The starting design was a 67-residue helical minibinder modelled against an HxlR family transcriptional regulator from Mucilaginibacter.

Target: MGMINVNGKVQEATCLQERAAMLDTFEALAGKWKLPILRYLSNRPDEQNTFKKIQRELGAISAKVLTQELKDLETNKLITRTVLPTKPVMVAYRVTQHGLTVIPLTDQIVQWGLNHRTELR

Starting design: SREEIIKALAEDITPDVVDIADEEELDKVVEAYADEFPVGPEELKEIYREALELKKEELAREAREQQ

Here is the predicted structure of the unmutated complex.
Amino acid sequence: MGMINVNGKVQEATCLQERAAMLDTFEALAGKWKLPILRYLSNRPDEQNTFKKIQRELGAISAKVLTQELKDLETNKLITRTVLPTKPVMVAYRVTQHGLTVIPLTDQIVQWGLNHRTELR
Amino acid sequence: SREEIIKALAEDITPDVVDIADEEELDKVVEAYADEFPVGPEELKEIYREALELKKEELAREAREQQ
């Protein structure tokens, strides 16, 4: 059990509180593409990251999947979108301050994944 | 005509654009198309809202047909 902050009060976490927090995390972040999208956008804060650009740069993601992933990320306040006054009109995406708080978690996930890959060789 | 403009805009709307809704986003649409059509800014917003609805209906129909 570790210490957690609940409504500004630090207290010991129960196993149930830890499990609930983990499940909330997966509700917001689960899936193959949400974390890679956040990491992609966080590395390009000064670019206009349009849908087509993101799809091309990630590679293997379909338009249908990318549409849903971006919608989910926006619903969870991890990204925002900006309408570009282009012809035709396009949308660009940016990571929020809340979305940036996920990035250190992704660093640990990448390291674990690399180590795991080596273990399976 | 107004209907021709609605149809033309709907053809250019993609699934990632279809959720444009708020006034600030529509101001960007007006900025993009201000010189394209012989309509004022508020009429252009209404036309674009209608084009978005037409596209939403098309996407919903296509999704049901793939079920």

The binder lay along a target loop, P85 to V89, and its flanking strands. D12, on the binder's first helix, touched target P88. In the binder's following loop, D16 met target F51, V17 met V89 and M90, D19 paired with K71, and I20 rested on V83. Its second helix covered target V83, P85 and V89, with salt bridges from E25 to target R81 and from E36 to target K87. All structures and binding effects here were computed, and however plausible, none was measured.

## Mutant 1

D12Y, V17I, I20Y and K28L together were inferior to the start by the score. The original side chains had touched target P88, V89, M90 and V83, but the mutant could not be placed reliably, so no single cause emerged.

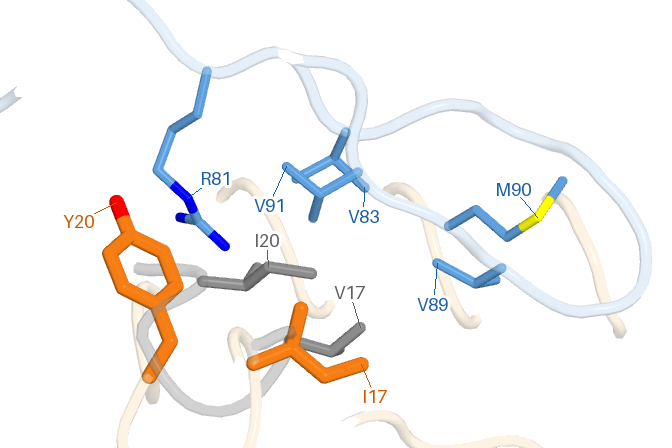
V17I and I20Y near target V83, V89 and M90, with old side chains gray, new ones orange and target residues blue. Here and below, any dashes link polar atoms that lie close in one sampled model; the discussion ignores those that don't recur across predictions.

## Mutant 2

Pairing I20F with V29W, in the second helix, was predicted to be deleterious. Aromatic rings may have been too bulky where smaller side chains had met target V83 and V89, though the modelled complex was too uncertain to tell.

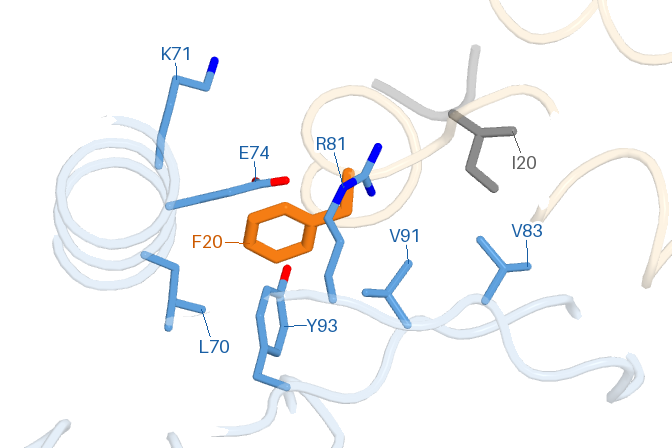
I20F, overlaid on the earlier pose, near target R81, V83 and V91.

## Mutant 3

The loop substitutions D16Y and D19W were far inferior by the score. Binder D16 had touched target F51, and D19 had offered a complementary charge to target K71. With both acids gone, no dependable binding mode emerged, and the start remained in place.

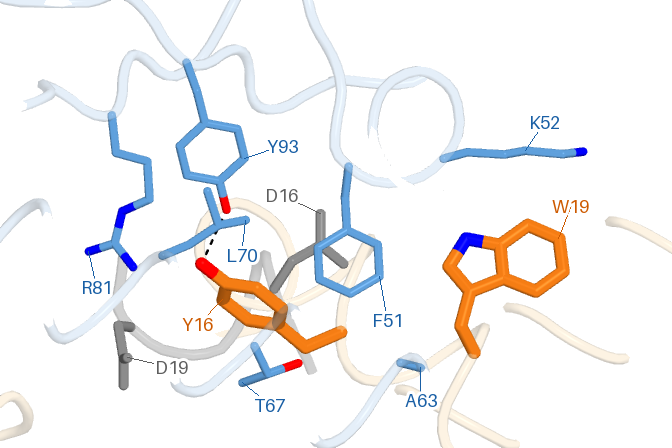
D16Y and D19W near target F51, T67 and Y93.

## Mutant 4

V17L alone was predicted to be beneficial, and became the best design so far. Valine had touched target V89 and M90, whereas leucine reached V89 and V91. Nearby, binder T14, P15 and D16 gained contacts with target K52, F51 and V91, respectively. The longer hydrophobic side chain apparently seated the whole loop better.

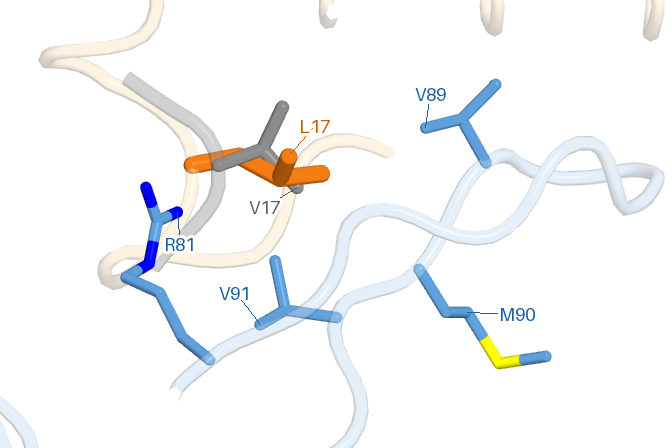
V17L beside target V89, M90 and V91.

## Mutant 5

Combining D12V, L17K, E31V and A32Y gave a mutant far inferior by the score, with no trustworthy pose. Charged lysine probably suited target V89 and V91 poorly, but the binder's contacts with target P88 (from D12) and P85 (from E31 and A32) were also altered.

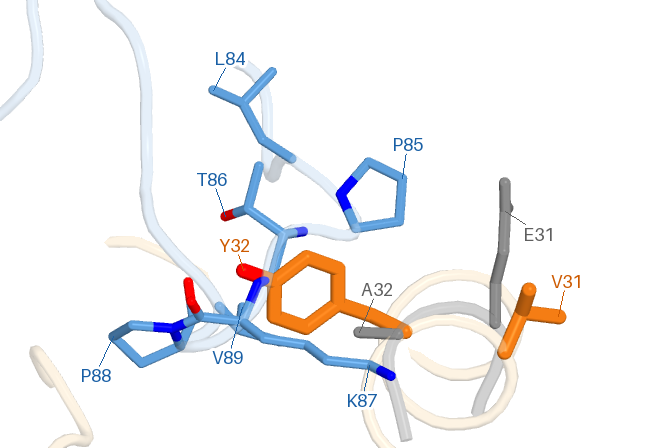
A32Y and E31V, overlaid on the earlier pose, near target P85, T86 and K87.

## Mutant 6

D12E with the reversion L17V was predicted to be deleterious. Binder E12 still touched target P88, but V17 reached only target V89, and the contacts gained by binder T14, P15 and D16 disappeared. This mirrored mutant 4, suggesting that the shorter valine was responsible.

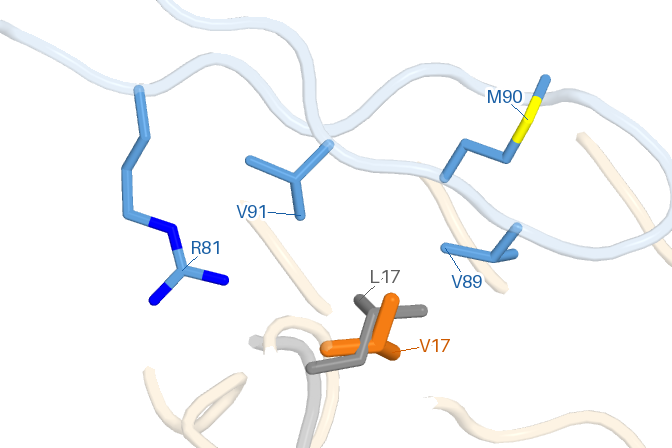
L17V beside target V89, M90 and V91.

## Mutant 7

I20V and L52K, the latter in the binder's third helix, were superior by the score and joined L17 in the best design so far. Binder V20 no longer rested on target V83, and neither side chain at binder position 52 held a lasting contact. Binder L17 picked up target M90, while D16 lost target V91 and E25 lost its bridge to target R81. These shifts did not explain the gain.

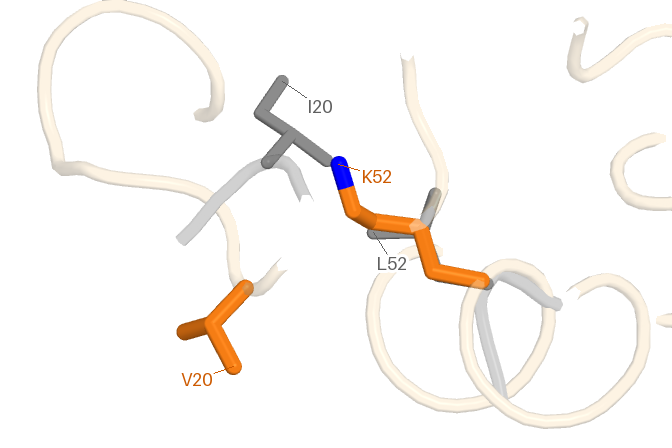
I20V and L52K, with the old binder overlaid on the new pose and no target residue close enough to draw.

## Mutant 8

D16N was predicted to be strongly deleterious. The binder's aspartate had lain against target F51 and Y93, hydrogen bonding to Y93 and, through its backbone, to target R81. Asparagine is nearly the same size but uncharged, and it left the pose uncertain, suggesting that the carboxylate mattered.

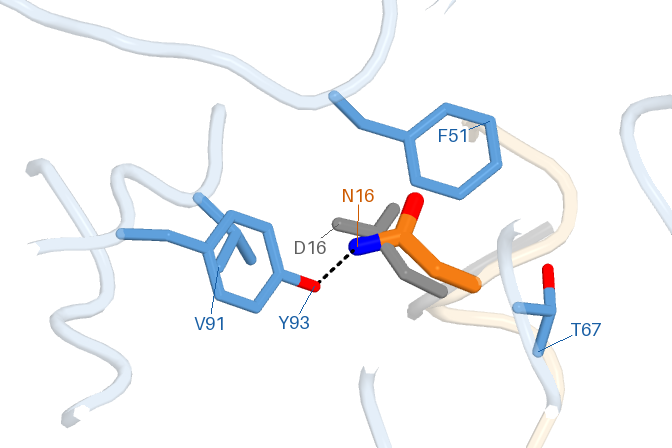
D16N among target F51, V91 and Y93.

## Mutant 9

A10K, A21P, E25D and D35K were jointly predicted to be beneficial, and all entered the best design so far. Binder position 10, in the first helix, stayed off the interface, P21 grazed target R81, and D25 kept the contact with target V83. K35, in the second helix, gave up a salt bridge to target K87.

Elsewhere, binder E24 gained a bridge to target R81, and D16 regained target V91 but lost its backbone bond to R81. Binder L17 left target M90. Proline may have stiffened the loop, but no substitution could be credited individually.

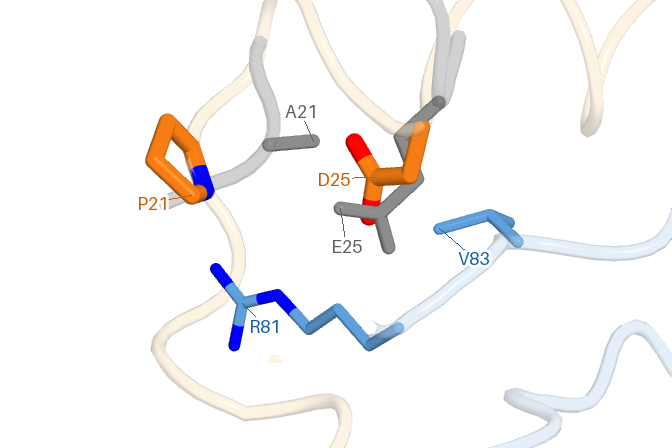
E25D and A21P near target R81 and V83.

## Mutant 10

By the score, D16E was far inferior. Aspartate had fitted against target F51, V91 and Y93 while hydrogen bonding to Y93. Glutamate kept the charge but added a methylene, and no convincing pose resulted. Taken with D16N, this implied that both length and charge counted.

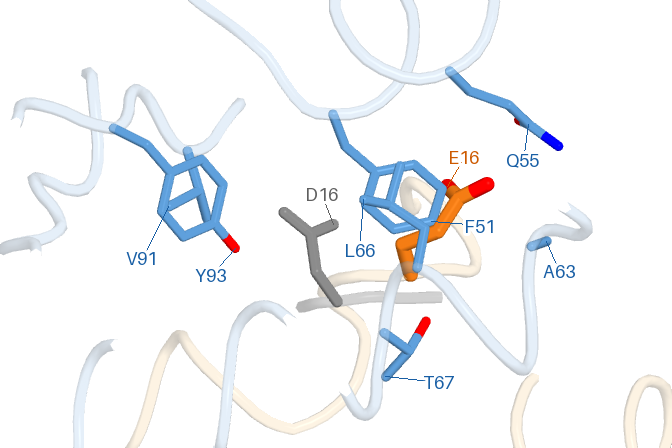
D16E, overlaid on the earlier pose, near target F51, V91 and Y93.

## Mutant 11

The set L17M, V29L, E31F and A32V was predicted to be highly deleterious. Binder L29 met target V89 more fully than valine had, and V32 extended from target P85 to T86 and V89. However, binder M17 lost target V89, F31 lost P85, and D16 lost V91. Extra bulk on the helix may have unsettled the loop, or methionine may have fitted poorly.

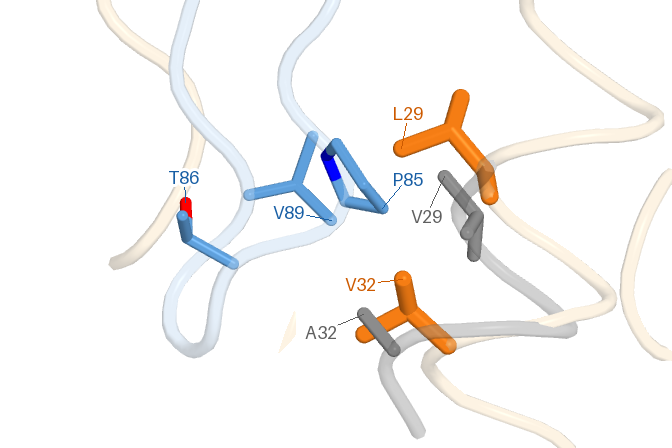
A32V and V29L beside target P85, T86 and V89.

## Mutant 12

E24D and K28R, both in the second helix, proved far inferior by the score. Like lysine, binder R28 lay against target V83 and P85 and hydrogen bonded to the V83 backbone. D24, however, only brushed target R81 and V83, making the lost salt bridge to R81 the likelier cause.

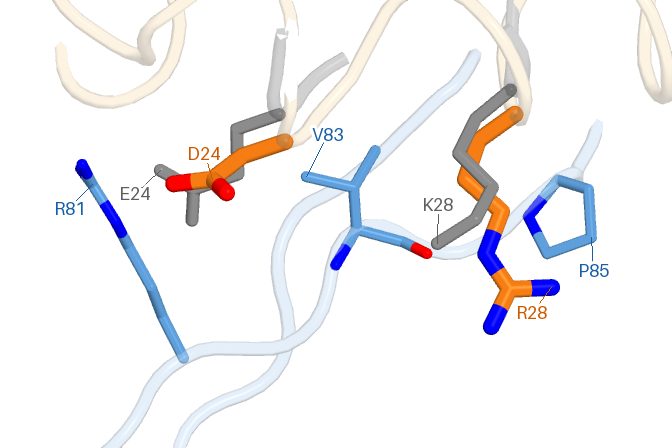
K28R and E24D near target R81, V83 and P85.

## Mutant 13

E36Q was predicted to be neutral and was not kept. The binder's glutamate had leaned on target K87 and formed a salt bridge, while glutamine made only glancing contact. That pairing seemed to contribute little, as is common when water competes for charged groups.

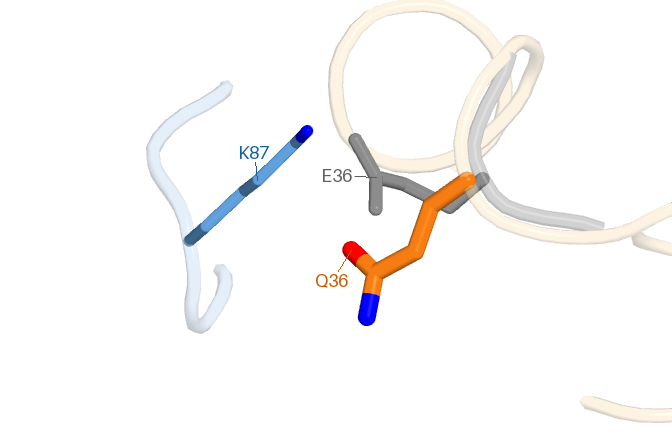
E36Q beside target K87.

## Mutant 14

On its own, E24D was predicted to be strongly deleterious, enough to account for mutant 12. Glutamate had bridged to target R81 despite the like charge of target E74 nearby. Aspartate, presumably too short, merely skimmed target V83, and binder D19 also lost its bridge to target K71.

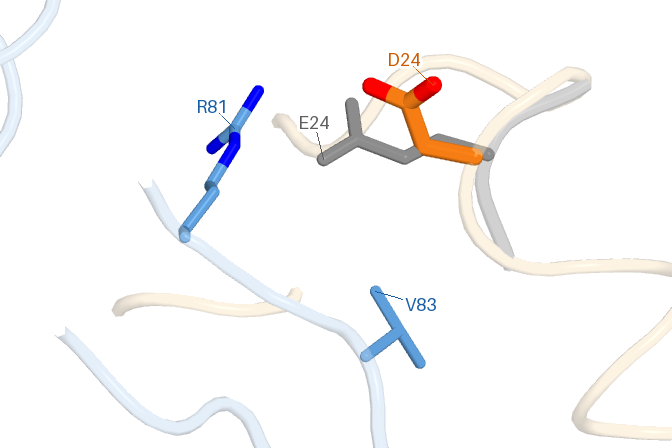
E24D near target R81 and V83.

## Mutant 15

D16R with Y33L was far inferior by the score and could not be positioned with confidence. Arginine reversed the charge that had faced target F51, V91 and Y93. Leucine, in the second helix, lacked the hydroxyl with which tyrosine could bond to the backbone of target V89. Either might have been costly.

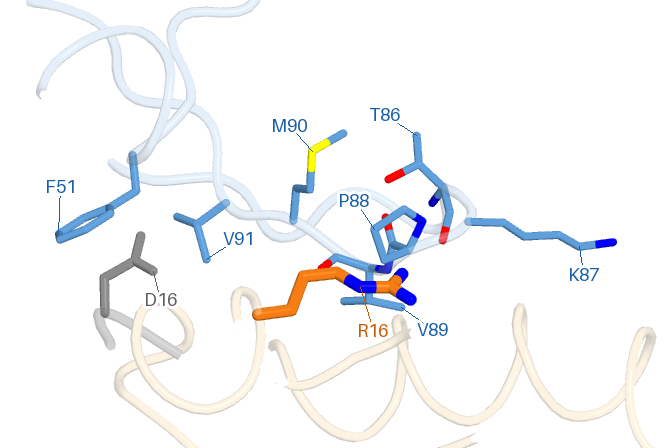
D16R, overlaid on the earlier pose, near target F51, V89 and V91.

## Mutant 16

A large deleterious effect was predicted for L17Q with E36L, and the pose was again unreliable. Because losing the bridge to target K87 had been tolerated in E36Q, the likelier problem was polar glutamine replacing leucine against target V89 and V91.

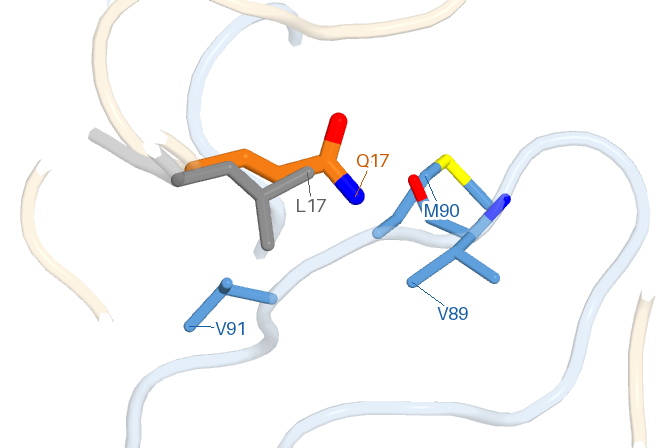
L17Q, overlaid on the earlier pose, near target V89, M90 and V91.

## The final design

Mutant 9 was the best overall, carrying A10K, V17L, I20V, A21P, E25D, D35K and L52K. It was far superior to the start by the score, and its interface was predicted with confidence.

Final design: SREEIIKALKEDITPDLVDVPDEEDLDKVVEAYAKEFPVGPEELKEIYREAKELKKEELAREAREQQ

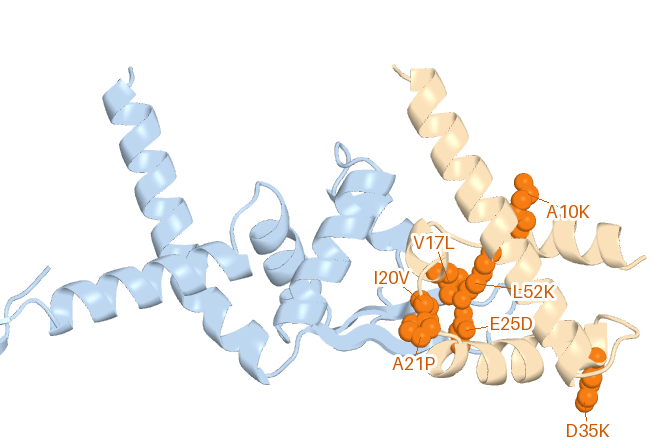
The final complex, with the target pale blue, the binder pale orange and substituted side chains as orange spheres.

The predictions favored three features most clearly: aspartate at binder position 16, against target F51, V91 and Y93; leucine at 17, on target V89 and V91; and glutamate at 24, long enough to reach target R81. Supporting contacts, never tested singly, came from binder T14 and P15 on target F51, D19 on K71, K28 and Y33 on the backbones of V83 and V89, and E31 and A32 on P85. The charge at binder position 36 appeared dispensable.

The changes to avoid were even conservative replacements of binder D16 or E24 and, less certainly, shorter or polar side chains at 17. Every mutant that added an aromatic ring to the interface was also inferior by the score, although each carried other substitutions. The predictions favored a precise fit of length and charge over added bulk.